# Antibody Fv designs against a Caudoviricetes HPr domain-containing protein

The target is an HPr domain-containing protein from unclassified Caudoviricetes.

Target sequence: MTKYKIHFHTPEEVKAFVEFASQQNYDIDISLNHYTIDAKSIMGIFSLDLSKELIITFHCSDEEAKEFYENFQKLLDN

Starting Fv, numbered sequentially along each chain: VH: QVQLKESGPGLVAPSQSLSITCTVSGFSDTNVAVHWVRQPPGKGLEWLGIILNLDFALYDSALMSRLSISKDNSKSQVFLKMNSLQSTDTAMYYCASLEVTSSGEKVYWGQGTLVTVSA VL: DVLMTQTPLSLPVSLGDQASISCRSSQILGSSFSNYNIEWYLQKPGQSPKLLIYKVSYLSSGVPDRFSGSGSGTDFTLKISGVEAEDLGVYYCFQAGMDPATFGGGTQLEIK

The predicted pose of the binder on its target:
């Protein structure tokens, strides 16, 4: 179980994240403070205060989590 | 204390447009998410859409071609616009907002505004 | 879209009875955390809806502990232990985990 930090700046980033997360066969959470939601839920993510830095938790191998995080960061950097 | 209040036109002719304003006060953060919900007389609640804290809006699938939700954070106002009104759009229209705190969630509803679509 | 089906449509009770209201979704609502986006509302005549339960089972502030929620997957339940007169009205389930968000059709809790 691996944790990463993320900050969404635009609705397009959230939509891209949810689409990419939804392609995975493992569970992914997003947390702010003690509140945890399903990262595959666009409504769930938008219920969080997106002005804040969030925590992603991957319920998969460390290598799968690293691959996801690096690929998504490349998408944001394009 | 958090308060929401809807302000709408009351009576509207068919084929015209509806505009409703939701005024939000009492939140510590002016960039809050707001749901729009309607209730036809004698019927259940229908979710219309939401405007989110990045000014992004999501809509009911069947109504999205006729709906527009926007906001003005400087005035703490959220706007619902619906085009091409029909008699089936007669309903009580509500805005509602979620507050998430360390102690839990609360949802605040406006009192609603009745919109009647009549020839 | 996710269809939320409530049963029963009408639930007559005597005061002090236990009441149970069911809500079933047309599809599994996500992973182990998707149940966090199921809410229950009460609407009394002439009033706006009021949140009772959020995230399947958590009581909203000020809601009496005679209310409880449970469920997972596609099946969700609201229970009221010892129904009081102030509990009468229409109950709605609501999912906000999937776009678009959807309400159930409502269950009217009324006196026998």
């Amino acid at each position: 179980m691996t944790k990463y930090k993320i900050h969404f700046h635009t609705p397009e980033e959230v939509k891209a994240f949810v689409e990419f997360a939804s392609q995975q066969n493992y569970d992914i959470d997003i947390s702010l403070n003690h509140y945890t939601i399903d990262a595959k839920s666009i409504m769930g993510i938008f219920s969080l205060d997106l002005s804040k830095e969030l925590i992603i938790t991957f319920h998969c191998s460390d290598e799968e989590a690293k691959e996801f995080y690096e690929n998504f960061q490349k998408l944001l950097d394009n | 204390q958090v308060q929401l209040k809807e302000s709408g036109p009351g009576l509207v002719a068919p084929s015209q447009s509806l505009s409703i304003t939701c005024t939000v006060s009492g939140f510590s953060d002016t960039n809050v998410a707001v749901h729009w919900v309607r209730q036809p007389p004698g019927k259940g609640l229908e979710w219309l859409g939401i405007i989110l804290n990045l000014d992004f809006a999501l809509y009911d699938s069947a109504l999205m071609s006729r709906l527009s939700i926007s906001k003005d954070n400087s005035k703490s106002q959220v706007f619902l616009k619906m085009n091409s009104l029909q008699s089936t759009d007669t309903a009580m229209y509500y805005c509602a907002s979620l507050e998430v705190t360390s102690s839990g969630e609360k949802v605040y509803w406006g009192q609603g505004t009745l919109v009647t679509v009549s020839a | 879209d996710v269809l939320m089906t409530q049963t029963p449509l009408s639930l007559p009770v005597s005061l002090g009875d236990q009441a149970s209201i069911s809500c079933r979704s047309s599809q599994i609502l996500g992973s182990s955390f998707s149940n966090y986006n199921i809410e229950w509302y009460l609407q009394k005549p002439g009033q706006s809806p009021k949140l009772l339960i959020y995230k399947v089972s958590y009581l909203s502030s000020g809601v009496p502990d005679r209310f409880s929620g449970s469920g997972s997957g596609t099946d969700f339940t609201l229970k009221i232990s010892g129904v009081e007169a102030e509990d009468l009205g229409v109950y709605y389930c609501f999912q906000a985990g999937m776009d678009p968000a959807t309400f159930g059709g409502g269950t009217q809790l009324e006196i026998k």

All structures here are computed, and every effect on binding comes from calculation, not experiment.

## 1. Mutant in CDR-H2 and CDR-H3

The swaps are VH N53→V, T101→N and S102→L. Only VH N53 has steady contacts, hydrogen-bonding to the target's L48 backbone and resting against its L50. Computed binding is essentially unchanged, so the starting Fv remains the working design. Valine cannot make that bond, but VH L102 reaches target N33 and VL K55 bonds to the target's T36 backbone, perhaps compensating.

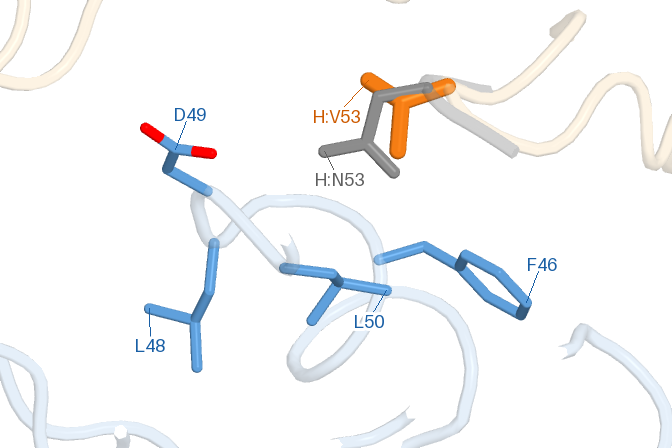
VH N53→V beside target F46, L48 and L50, with the old side chain gray, the new one orange and target residues blue. Each close-up shows one of several predicted models, with close polar atoms joined by dashes; only those that persist from model to model count as bonds in the text.

## 2. Mutant in CDR-H2 and CDR-L3

VH F56→A shortens a residue lying against target P11, K15 and F46. VL G97→A alters one whose backbone bonds to target S41, and VL M98→T one grazing target M43. Predicted affinity holds level, and nothing is kept. VH A56 retains only target P11 and the S41 bond disappears, so the contacts do not explain this tolerance.

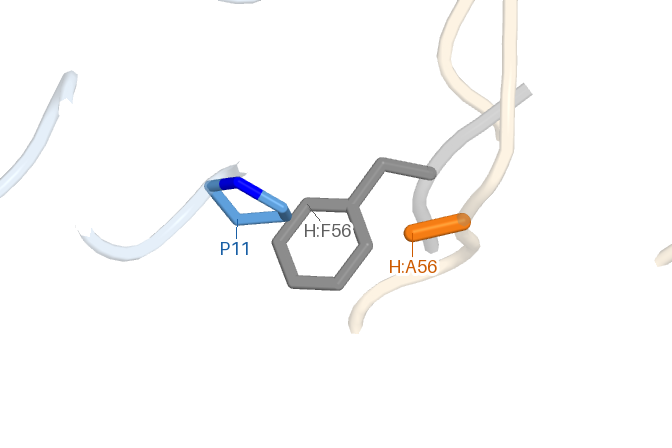
VH F56→A near target P11, with the old binder overlaid on the new pose.

## 3. Mutant in CDR-H2, CDR-H3 and CDR-L1

VH L54→I changes a contact with target T10, P11 and L50, while VH L98→Q and VL N37→E replace residues brushing target S47 and S41, respectively. The mutant ties in silico and is set aside. The pose shifts, putting VH I54 against target P11 and K15. New hydrogen bonds, from VL E37 to target S47 and VL N35 to target T36, may offset lost packing.

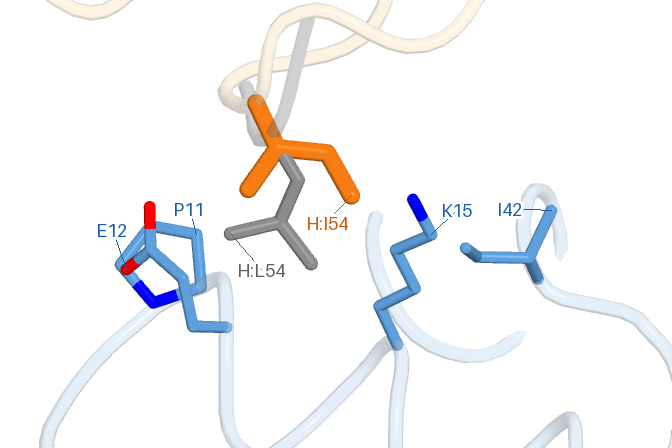
VH L54→I near target P11 and K15, with the old binder overlaid on the new pose.

## 4. Mutant in CDR-H3

VH V100→I and E105→L change two residues lying against target Y35, to which the glutamate also hydrogen-bonds. Computed binding goes up, and both swaps enter the working design. VH I100 additionally reaches target L48, while VH L105 only skims the tyrosine. VH N53 gains a bond to the target's F46 backbone, and VL A101 meets target M43. Added nonpolar contact plausibly outweighs the lost hydrogen bond.

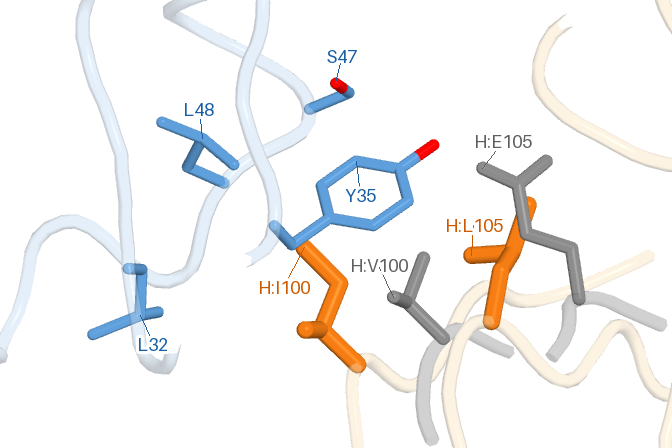
VH V100→I and E105→L near target Y35 and L48.

## 5. Mutant in CDR-H3, CDR-L1 and CDR-L3

VH I100→L reshapes the contact with target Y35 and L48. VL S32→R replaces a residue grazing target D27, and VL A101→P one resting on target M43. Predicted affinity is lower, so the working design stands. No reliable pose emerges; altered branching or a proline-stiffened loop could be responsible.

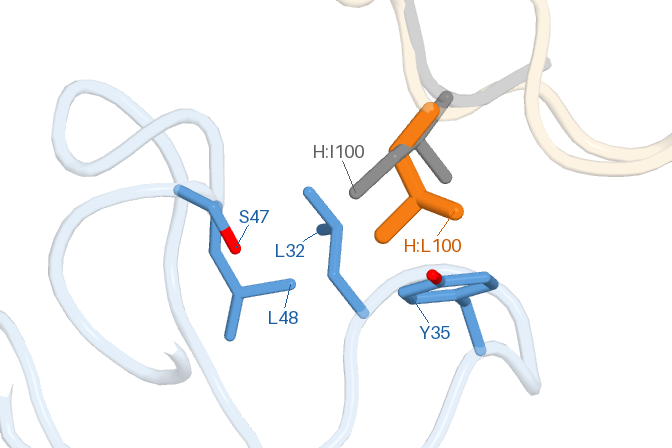
VH I100→L near target Y35 and L48, overlaid on the earlier pose.

## 6. Mutant in CDR-H1 and CDR-L3

VH A33→V changes a residue without steady target contact. VL M98→G and A101→G remove side chains that, respectively, brush and press against target M43. The mutant outperforms by a wide margin in silico and becomes the working design.

The new residues make only glancing contacts, VH V33 with target S47 and the glycines with target M43. However, VH L52 now reaches target M43, VH L54 meets target F46, and VH N53 adds a backbone-to-backbone bond with that phenylalanine while leaving target L50. Trimming CDR-L3 may let CDR-H2 seat more closely, though no swap is isolated.

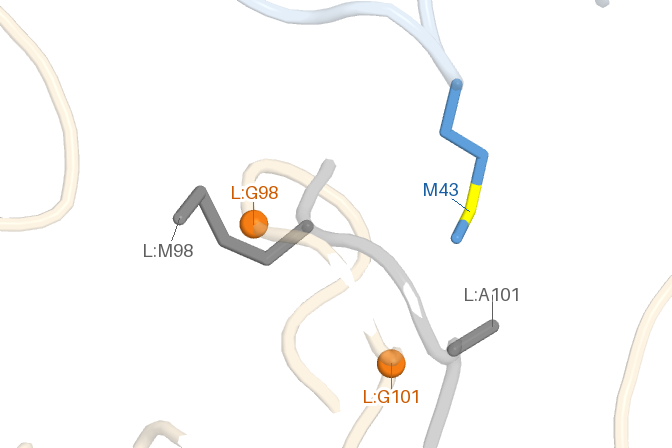
VL A101→G and M98→G beside target M43.

## 7. Mutant in CDR-H2 and the VL framework

VH L54→Y enlarges a residue contacting target T10, P11, F46 and L50, and VL Y54→F removes the hydroxyl from one touching target Y35. Computed binding goes down sharply, and both are discarded. VH Y54 keeps the same partners, but VL F54 loses its contact. That loss, or an awkward fit for the larger VH ring, may explain the drop.

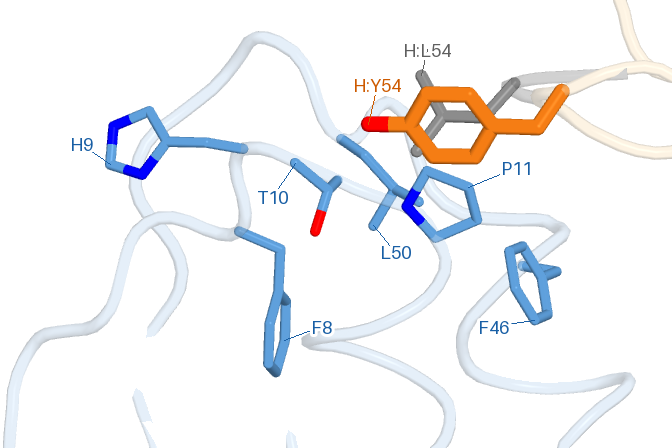
VH L54→Y among target T10, P11, F46 and L50.

## 8. Mutant in CDR-H3 and CDR-L1

VH L98→I alters a light contact with target S47, VL S32→D one with target D27 and D29, and VL S34→K a position lacking steady contact. The mutant underperforms in silico and is dropped. VH I98 and VL K34 have no steady partners. VL D32 bonds to target D27 through its backbone, but its charge may be unwelcome beside two aspartates.

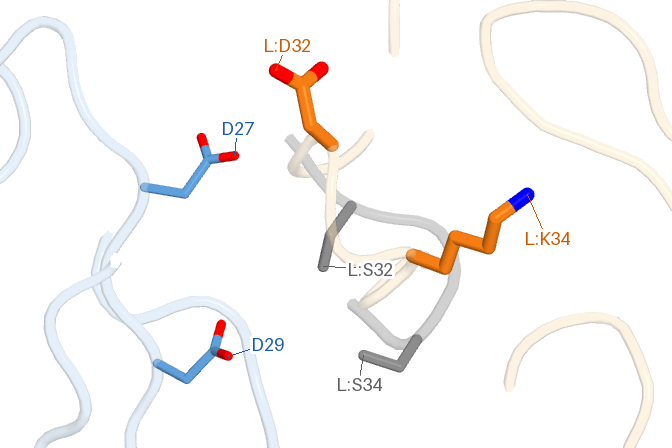
VL S32→D and S34→K near target D27 and D29.

## 9. Mutant in CDR-H2, CDR-H3 and CDR-L3

VH F56→W, VH L105→Y and VL G97→R enlarge three residues. The first lies against target K15, I42 and F46, the second now rests on target Y35, and the third bonds to target S41. Predicted affinity is much lower, and none is retained. The model finds no dependable pose, possibly because the combined bulk crowds the interface.

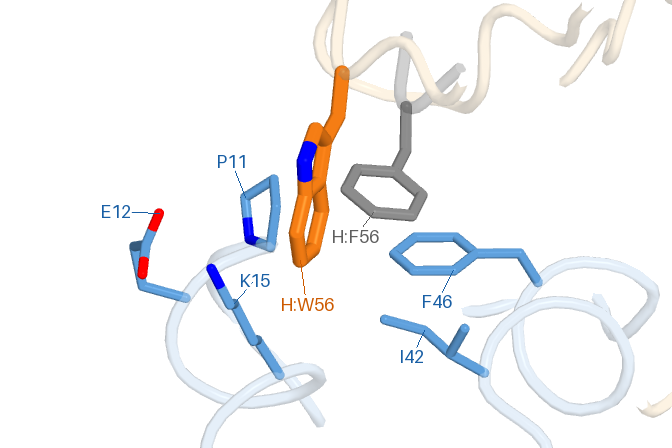
VH F56→W near target K15, I42 and F46.

## 10. Mutant in CDR-H2, CDR-H3 and CDR-L1

VH F56→A returns, with VH L105→M at the contact with target Y35 and VL N35→P. That asparagine hydrogen-bonds to target D29 and lies against target I37 and D38. Computed binding goes down steeply, leaving the working design unchanged.

VH A56 keeps only target F46, VH M105 skims the tyrosine, and VL P35 disengages. Despite some new contacts, the CDR-H2 gains of mutant 6 vanish. Since mutant 2 tolerated this alanine, the accompanying swaps or the changed background probably matter.

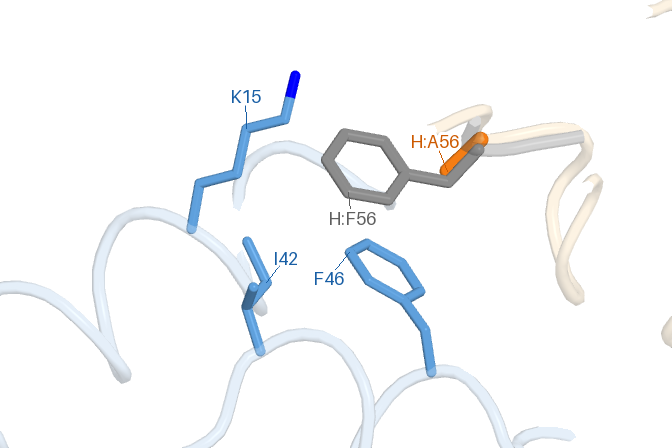
VH F56→A near target K15, I42 and F46.

## 11. Mutant in CDR-H2, CDR-H3 and CDR-L3

VH L54→V shortens the leucine spanning target T10, P11, F46 and L50. VH L98→Y and VL G98→S replace residues grazing target S47 and M43, respectively. The mutant underperforms heavily in silico and is not kept. VH V54 reaches only target P11, VH Y98 lacks steady contact, and VL S98 brushes target S41 and M43. VH N53 loses both bonds to target F46, suggesting that CDR-H2 has loosened.

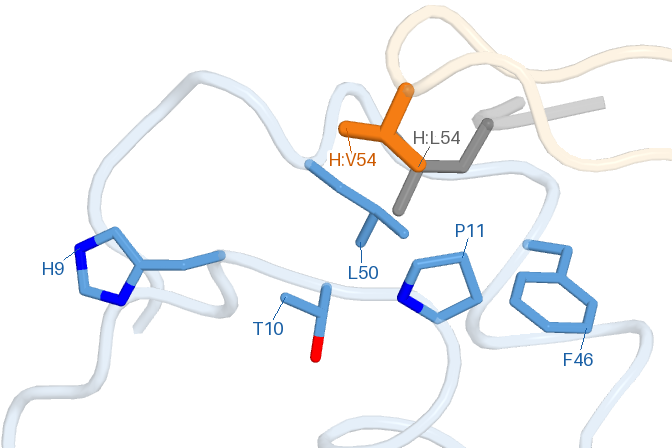
VH L54→V near target T10, P11, F46 and L50.

## 12. Mutant in CDR-H3 and CDR-L1

VH I100→S puts a small polar residue at the contact with target Y35 and L48, and VL N35→Y replaces the partner of target D29, I37 and D38. Predicted affinity is far lower, so both are abandoned. The pose is uncertain, but serine would be expected to cover that nonpolar patch poorly.

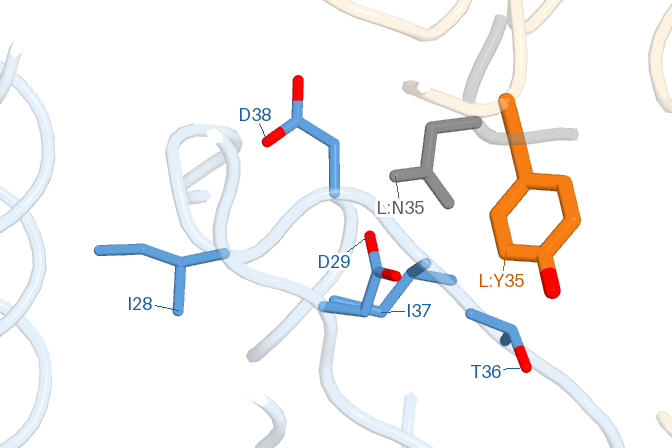
VL N35→Y near target D29, I37 and D38, overlaid on the earlier pose.

## 13. Mutant in CDR-H2 and CDR-L1

VL N35→Y recurs with VL S32→Y, beside target D27 and D29, and VH L54→M, against target T10, P11, F46 and L50. Computed binding goes down, and the working design stays. VH M54 adds target H9, and VL Y32 grazes target D27. VL Y35 trades the asparagine's contacts for target T36, and VL Y54 leaves target Y35, losses that may dominate. A pose survives here, hinting that the serine contributed to mutant 12's larger drop.

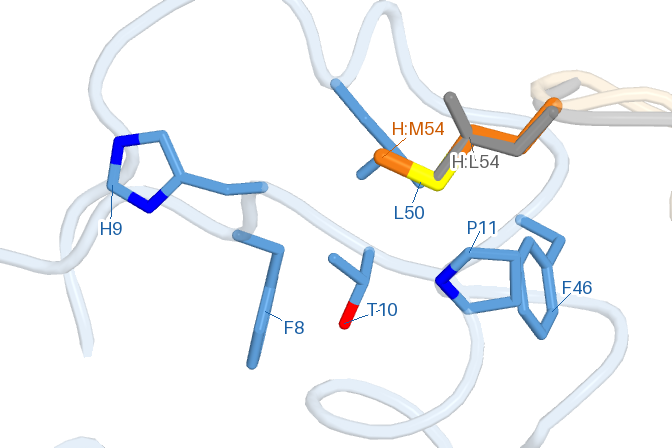
VH L54→M among target H9, T10, P11, F46 and L50.

## 14. Mutant in CDR-L1

VL S31→E replaces a hydrogen-bond partner of target D27, and VL S34→G a residue without steady contact. Predicted affinity is markedly lower, and neither swap stays. VL E31 merely brushes target K40, VL G34 remains unengaged, and framework residue VH W47 loses target M43. Replacing a hydroxyl donor with a carboxylate probably repels the aspartate, and glycine may loosen the loop.

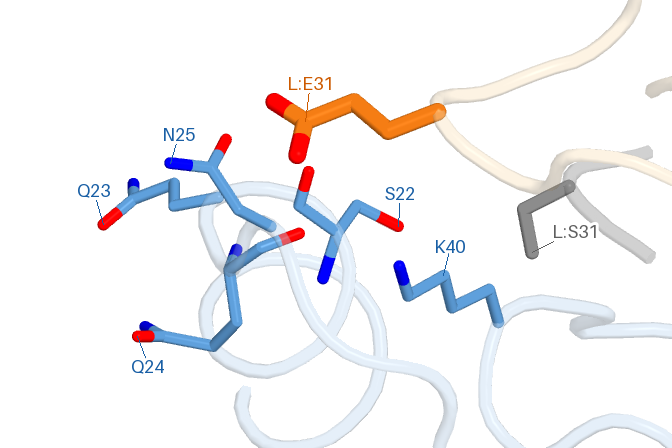
VL S31→E near target K40, with the old binder overlaid on the new pose.

## 15. Mutant in CDR-L1 and CDR-L3

VL F33→T changes a residue with no steady partner, and VL P100→E one grazing target M43. The mutant outperforms in silico, and both swaps join the working design. VL T33 touches target H59 and hydrogen-bonds to target D29, as VL N35 loses that bond. VL S34 settles against target I37 and D38, bonding to the latter's backbone. VL E100 still only grazes the methionine, so the gain plausibly comes from CDR-L1.

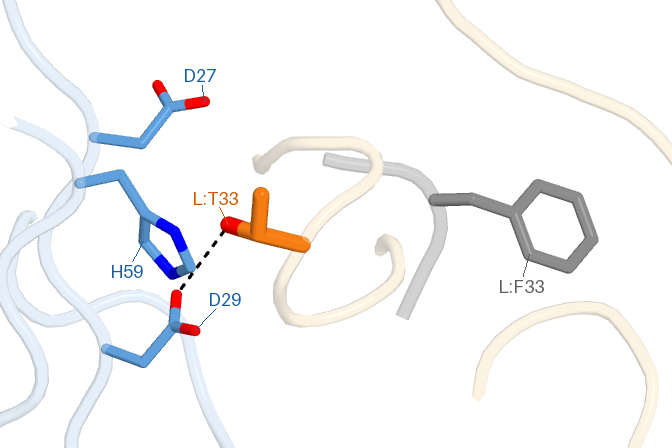
VL F33→T near target D27, D29 and H59, with the old binder overlaid on the new pose.

## What this target wants from a binder

Mutant 15 is the best overall, with a confidently modelled interface and much higher predicted affinity than the start. It carries VH A33→V, V100→I and E105→L, plus VL F33→T, M98→G, P100→E and A101→G.

Final Fv: VH: QVQLKESGPGLVAPSQSLSITCTVSGFSDTNVVVHWVRQPPGKGLEWLGIILNLDFALYDSALMSRLSISKDNSKSQVFLKMNSLQSTDTAMYYCASLEITSSGLKVYWGQGTLVTVSA VL: DVLMTQTPLSLPVSLGDQASISCRSSQILGSSTSNYNIEWYLQKPGQSPKLLIYKVSYLSSGVPDRFSGSGSGTDFTLKISGVEAEDLGVYYCFQAGGDEGTFGGGTQLEIK

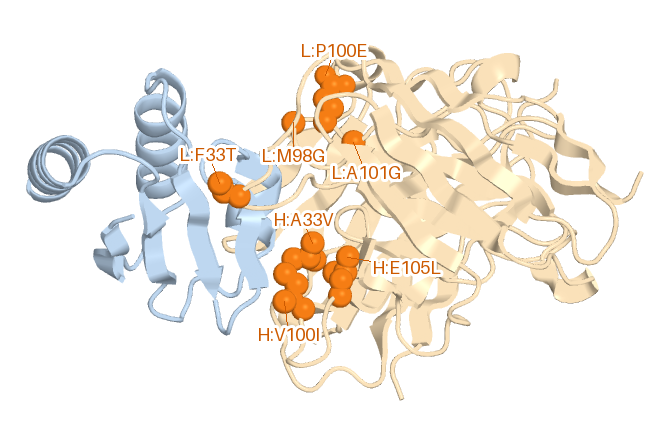
The final complex, target pale blue and binder pale orange, with side chains that differ from the start as orange spheres.

The predictions favor hydrophobic coverage of target M43 and F46 by VH W47, I50, L52, L54, F56 and L58, with glycines at VL 98 and 101. VH N53 supplies hydrogen bonds to the target's F46 and L48 backbones, and VL G97 one to target S41. VH I100 bridges target Y35 and L48, with VL Y54 and K55 also against that tyrosine. Target D27, D29 and D38 appear to suit small, neutral hydrogen-bonding residues in CDR-L1, such as serine and threonine.

The predictions disfavor mutants with acids at VL 31 or 32, replacements for VL N35 or VH I100, added bulk at VH 56 and VL 97, or tyrosine, valine or methionine at VH 54. Every swap came with others, so these individual preferences are inferences. VH D29 remains close to target D49, a possible repulsion that no mutant tests.